The binder covers a surface of a Knr4/Smi1-like domain-containing protein from Alphaproteobacteria where short strands, bearing several acidic side chains, meet glycine-rich loops. All structures and binding effects described here are computed, and none is measured.

The target sequence is: MLEGRDWYAVSGATAEALTQLRMVAPESLPARYLNLLAFSDGGEGPLAVQPYNLCLDSAMTVAETINSENNGQADLQGFLIFGSNGGGEYLAFDTREEAPWPVVVIDMVAGGNSASVIAPDFDAFYDRIGFEAEVA

The starting design, an 84-residue minibinder, is: VSRIRVEIEELDPDDEENPYKYLVRHEFFDENGRLLAEATVRARSEERIYRVVFNSLIYKYGELELIDEDPDRGIYVYRIKRPR

This is the structural model for those sequences.
């Protein structure tokens, strides 16, 4: 998990926390994503693509966000938020598509209409975690 | 977005099981003071707040001007200097 990458890890999610997430989430959650939470239940690091930083939400945070229907933000319906860049953009699975879901970035103010695909699936997104992007 | 209010809360430094020493909350407002969105992120140090939070905001919004502050409470208010 993230070996040799720039990642500030925390303790992995407990089995109870992962069970709570799986109880409320669609059953198509990527195995690589669940393994990442088991390794680091949160944490942060750079991304090699926009939005250039990942602040990973804990399993319990994601479960709470699902249960509250994205904290009542109806224009986020159809997105499973799993993190942010720390500065105004969500990172989410686009569950409007068939699994494996694309990973999208969403402007927190503009909402779901701003969703832009940054990886075709989580395995592709995972390859970008923990690397600095070249500044253009 | 016209204004961004950033609140930085220092968490319990004696909690050795928590590597995150700061909780940072952003509130995004329009020009009439209406709350458009809010977000929370955890950071392990003040340096990470700069690299994670402020660099992301500057990348997204460009130049920010500090227009109000209450450092004792960790509150900072920025105006986005680009008019639309």

Initially, the binder's third strand lies against target C55, G86, M108 and V109, and its first helix runs past target E44, Y52 and the loop from N85 to G88. Each candidate is made from the running best, which is replaced only when predicted binding improves.

The V41Q variant is predicted to bind the target about as strongly as the starting design. Valine on the binder's third strand rests against target C55 and G86, whereas glutamine keeps only G86. The binder also shifts, gaining contact with the glycine loop and losing some with target V109. Valine stays.

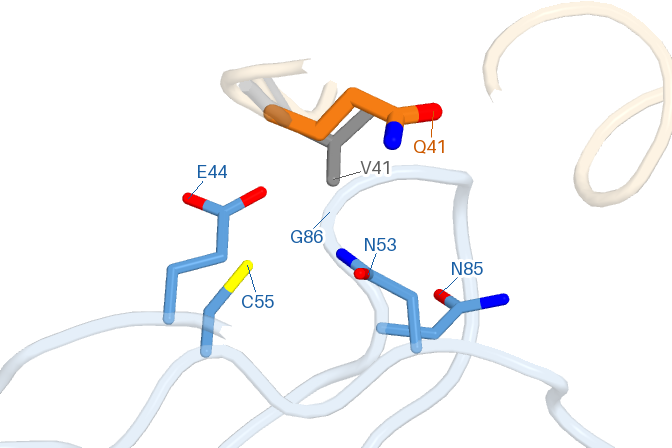
V41Q near target E44, N53, C55, N85 and G86, with the old binder laid onto the new pose, the old side chain gray, the new one orange and target residues blue. Here and below, any dashes link polar atoms that lie close in one sampled model; the text goes by what most predictions agree on, which may be fewer bonds.

Modeling suggests that, upon V52M, the binder gains affinity for the target. Valine in the first helix only grazes the surface, while methionine settles against target N53, C55 and G86, and binder P19 and Y20 gain contact with target Y8. The gain may reflect better seating of the binder more than side-chain length itself. V52M is carried forward.

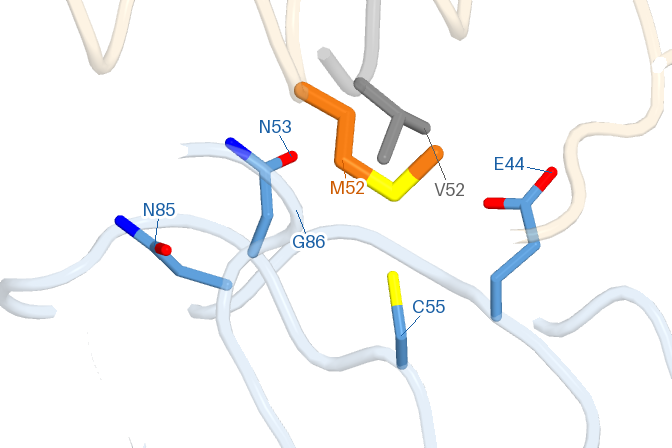
V52M beside target E44, N53, C55, N85 and G86.

If V53E is made, binding is expected to be poorer. This helix valine lies at the edge of contact with target G86 and G87, and with glutamate the binder cannot be placed reliably. A charge is probably costly at a site suited to a nonpolar group. The substitution is dropped.

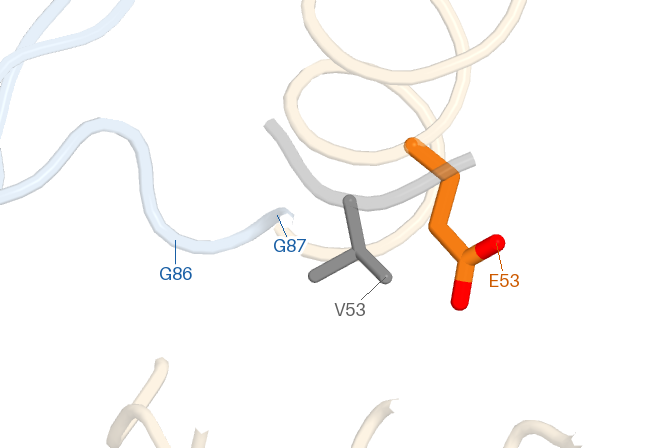
V53E beside target G86 and G87.

The Y20A+V53I variant seems, in the models, to bind about as strongly as the running best. Alanine gives up the loop tyrosine's contacts with target V10, G43 and E44, including a hydrogen bond to the G43 backbone, and only brushes Y8. Isoleucine makes no lasting target contact. New packing of binder N55 against target Y52 may compensate, but neither substitution is kept.

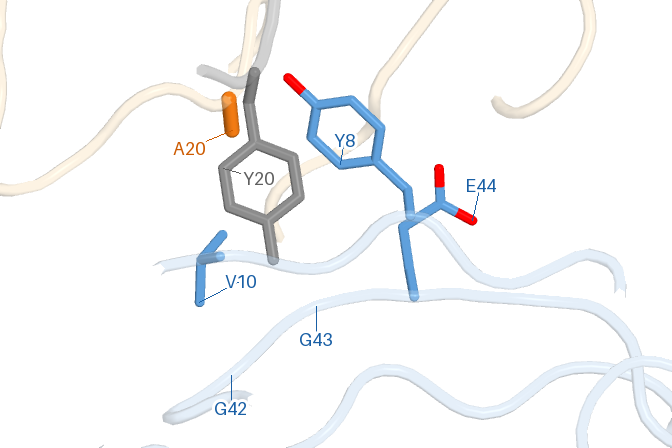
Y20A beside target Y8, V10, G42, G43 and E44.

Modeling suggests that the binder retains its affinity upon A39D+V53I. On the third strand, aspartate preserves alanine's contact with target M108 and adds hydrogen bonds to S84 and the backbone of G86, G87 and G88, while isoleucine again finds no stable partner. The new bonds may only repay the cost of stripping water from a carboxylate. The running best stands.

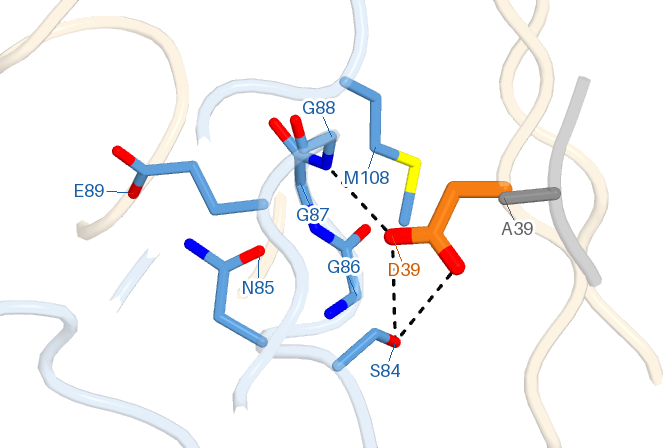
A39D beside target S84 through E89 and M108.

With S56E+K60L, predicted binding is far poorer. In the helix, serine hydrogen-bonds to target N85 and lysine forms salt bridges with target E89 and D107; the variant has no dependable placement. Removing a positive charge and adding a negative one near these acids is plausibly unfavorable, although the effects cannot be separated. Both are discarded.

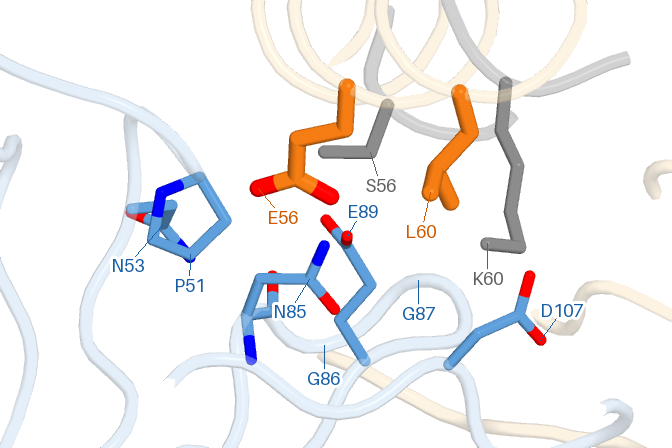
S56E+K60L beside target N53, N85, G87, E89 and D107.

The A43Q variant is predicted to bind less strongly than the running best. Alanine at the end of the third strand scarcely reaches target E44, and the glutamine variant's pose is uncertain. Crowding is possible, but the contacts do not establish a cause. Alanine stays.

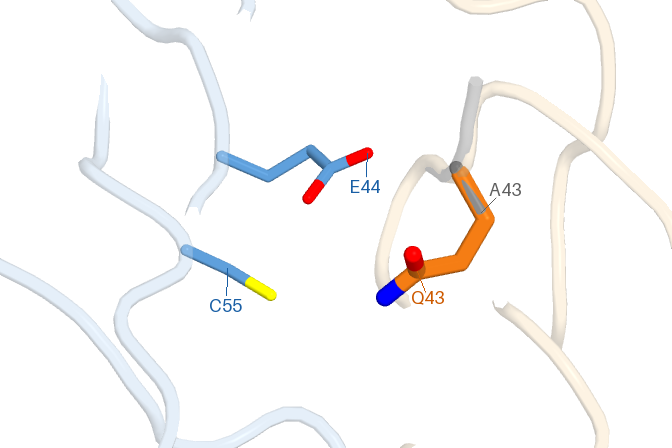
A43Q near target E44 and C55, with the variant laid onto the earlier design's pose.

Upon V41R, the binder loses affinity in the models. Valine's packing against target C55 and G86 gives way to a poorly defined complex. Although target E44 offers a negative charge nearby, arginine's broad guanidinium group may be hard to accommodate. The substitution is not kept.

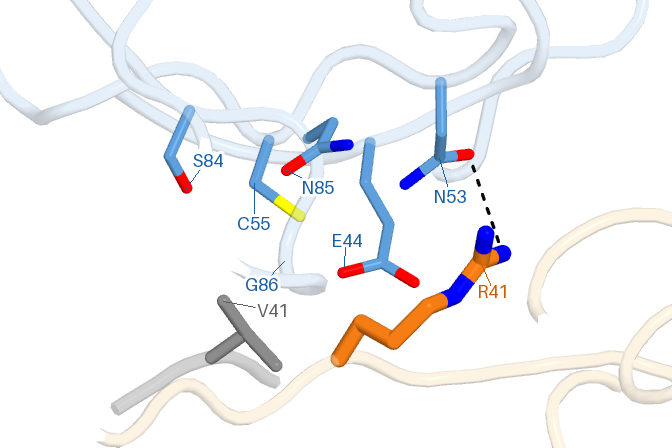
V41R beside target E44, N53, C55 and S84 through G86.

If R48Y is made, binding is expected to be poorer. This helix arginine forms a salt bridge with target E44 and hydrogen bonds to N53 and the G45 backbone. Tyrosine yields no reliable pose, presumably because a rigid, neutral ring cannot reproduce that polar network. Arginine stays.

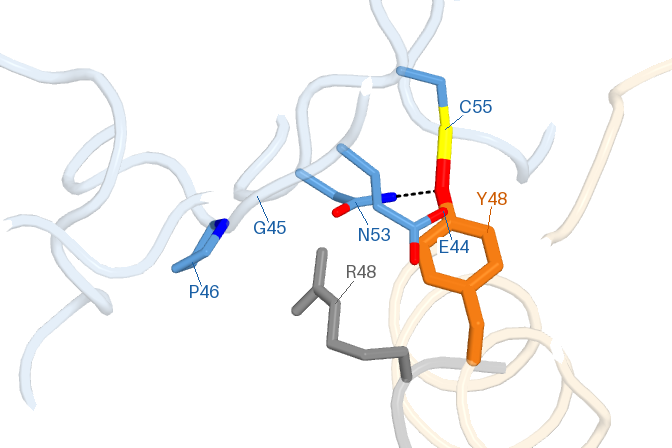
R48Y beside target E44, G45, P46, N53 and C55.

It seems from the models that the Y59R variant binds more strongly than the running best. Tyrosine, late in the helix, leans on target Q50, whereas arginine lies against target Y52. A cation can pair favorably with an aromatic ring, which may explain the gain. Y59R joins V52M.

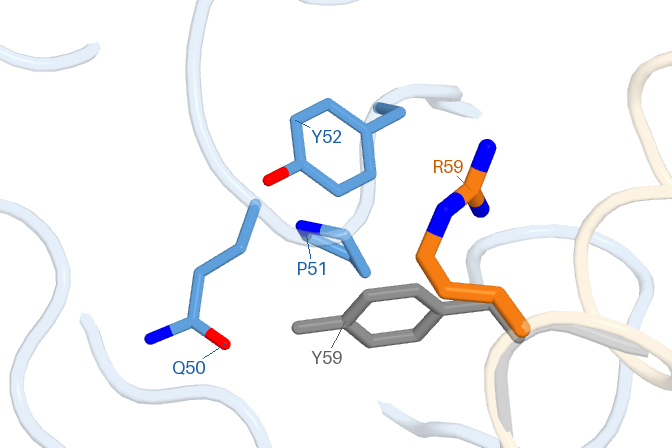
Y59R beside target Q50, P51 and Y52.

Modeling suggests that, upon R44L+M52L, the binder retains its affinity. Leucine at loop position 44 still touches target E44 but lacks arginine's salt bridges with D6 and E44. Leucine at 52 keeps target E44 and C55 and loses N53. Hydrogen bonds gained from binder S56 to target N53 and the N85 backbone may offset these losses. The pair is not adopted.

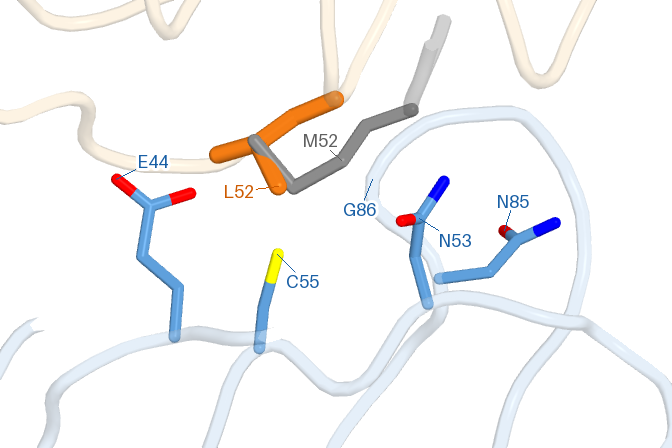
M52L beside target E44, N53, C55, N85 and G86.

If M52T is made, predicted binding is comparable. Methionine contacts target E44, N53 and C55, and threonine only N53, while binder R44 and S56 gain hydrogen bonds to the target backbone. Because threonine is about the size of valine, bulk alone is unlikely to explain the earlier gain here. Methionine stays.

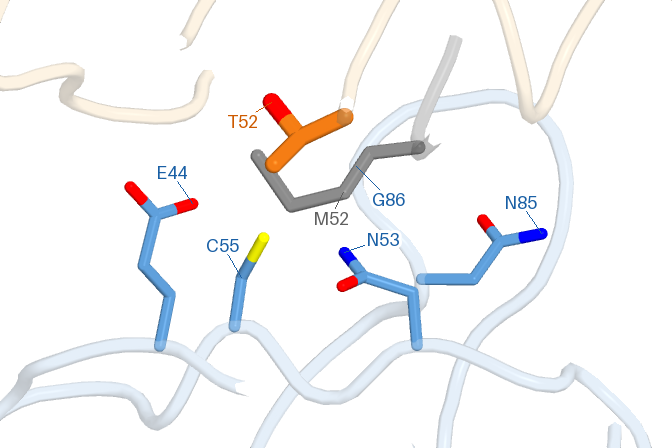
M52T beside target E44, N53, C55, N85 and G86.

The H26T+A37K variant is predicted to bind more strongly than the running best. On the second strand, threonine forfeits histidine's hydrogen bond to the target G86 backbone. On the third, where alanine touches target M108 and V109, lysine keeps M108 and extends to hydrogen-bond with Q73 and Y90. That reach may help, but neither substitution is tested alone. Both are carried forward.

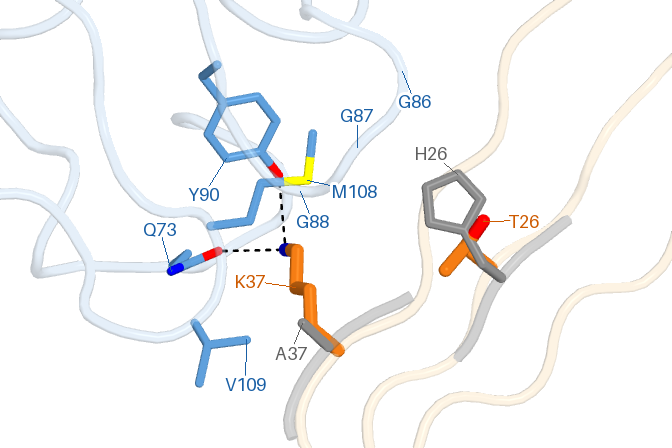
H26T+A37K beside target Q73, G86, Y90, M108 and V109.

Modeling suggests that the binder loses affinity upon V53A. Valine and alanine both only skim target G86 and G87, so the contacts do not explain the loss. Together with the glutamate and isoleucine candidates, it hints that nonpolar bulk here supports the helix. Valine stays.

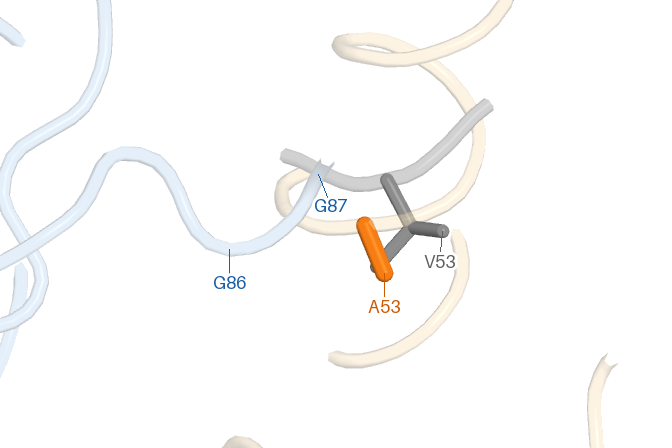
V53A beside target G86 and G87.

If K60H is made, binding is expected to be far poorer. Lysine bridges target E89 and D107, whereas histidine is shorter, mostly uncharged and leaves the binder without a convincing pose. This single substitution points to those salt bridges as a major anchor. Lysine stays.

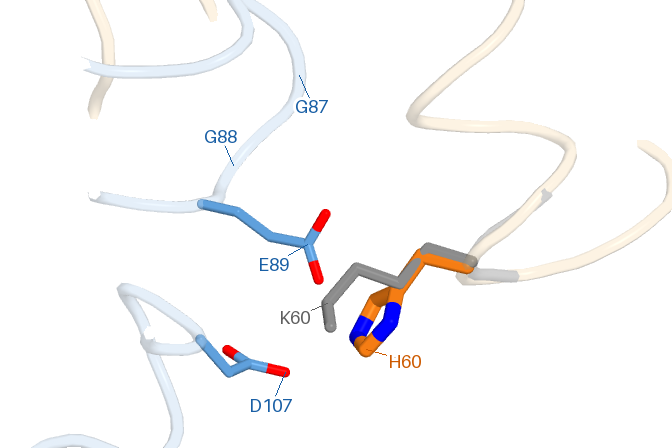
K60H near target G87, G88, E89 and D107, with the variant laid onto the earlier design's pose.

The V41K+R44L variant seems, as modeled, to bind more strongly than the running best. Lysine keeps valine's contacts with target C55 and G86 and adds a salt bridge to E44, while leucine touches E44 but surrenders arginine's bridges to it and to D6. Lysine is slimmer than the arginine tried at 41, and removing binder R44 may ease competition for the same acid. The gain belongs to the pair, and both are kept.

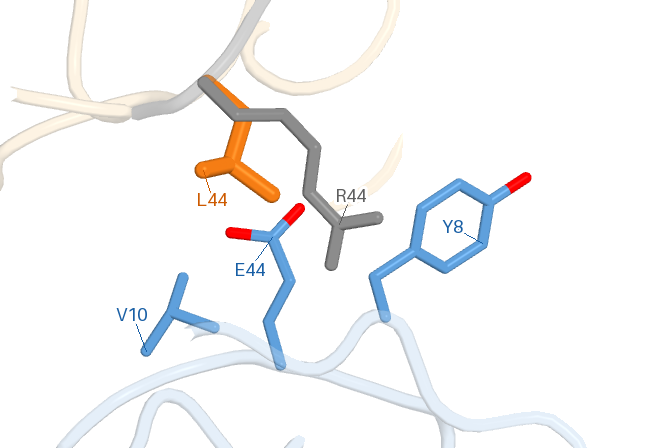
R44L near target Y8, V10 and E44, with the old binder laid onto the new pose.

Upon P19F+K41M, modeling suggests a large loss of affinity. Phenylalanine adds target S11 to the loop proline's contact with V10. Methionine still meets target C55 and G86 but cannot form the salt bridge to E44, and binder R51 and N55 lose their hydrogen bonds to target N53, with R51 also releasing target E132. The missing charge, a loosened loop or both may be responsible. Neither substitution is kept.

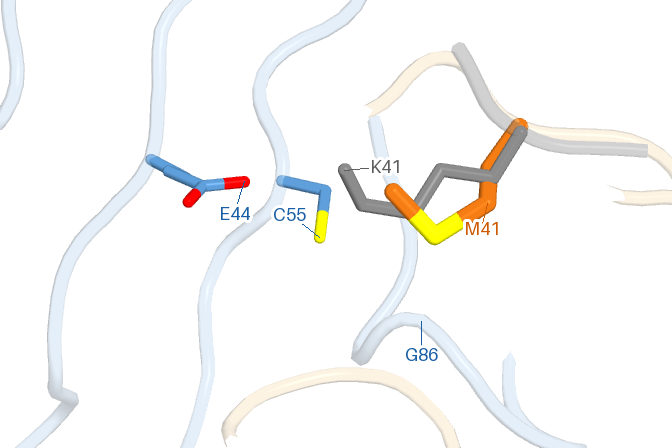
K41M beside target E44, C55 and G86.

The best design overall carries H26T+A37K+V41K+R44L+V52M+Y59R and is predicted to bind far better than the start. Its sequence is: VSRIRVEIEELDPDDEENPYKYLVRTEFFDENGRLLKEATKRALSEERIYRMVFNSLIRKYGELELIDEDPDRGIYVYRIKRPR

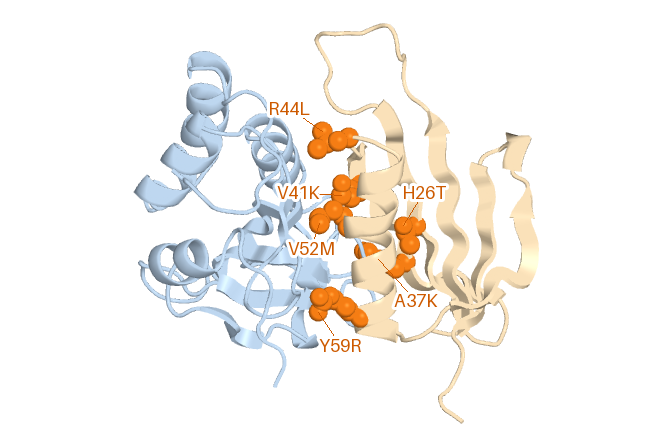
The whole final complex, with the target pale blue, the binder pale orange and side chains that differ from the start as orange spheres.

The predictions favor a binder that presents long, positively charged side chains at specific sites: K60 toward target E89 and D107, R48 toward target E44, and R59 against target Y52. They also favor K41 near target E44 when paired with L44, and K37 near target Q73 and M108 when paired with T26. Around these, binder R51, N55 and S56 hydrogen-bond to target N53, and binder F28, L36 and A39 cover the nonpolar patch of target M108 and V109.

Binder position 52 favors methionine over valine but tolerates threonine, or leucine alongside R44L, and position 53 suits a branched nonpolar residue. The predictions disfavor removing the charge at binder positions 48 or 60, placing glutamate or alanine at 53, and introducing glutamine at 43. Arginine at 41, tried with R44 present, also fares worse, so added positive charge appears to help only where its shape and neighbors suit the site.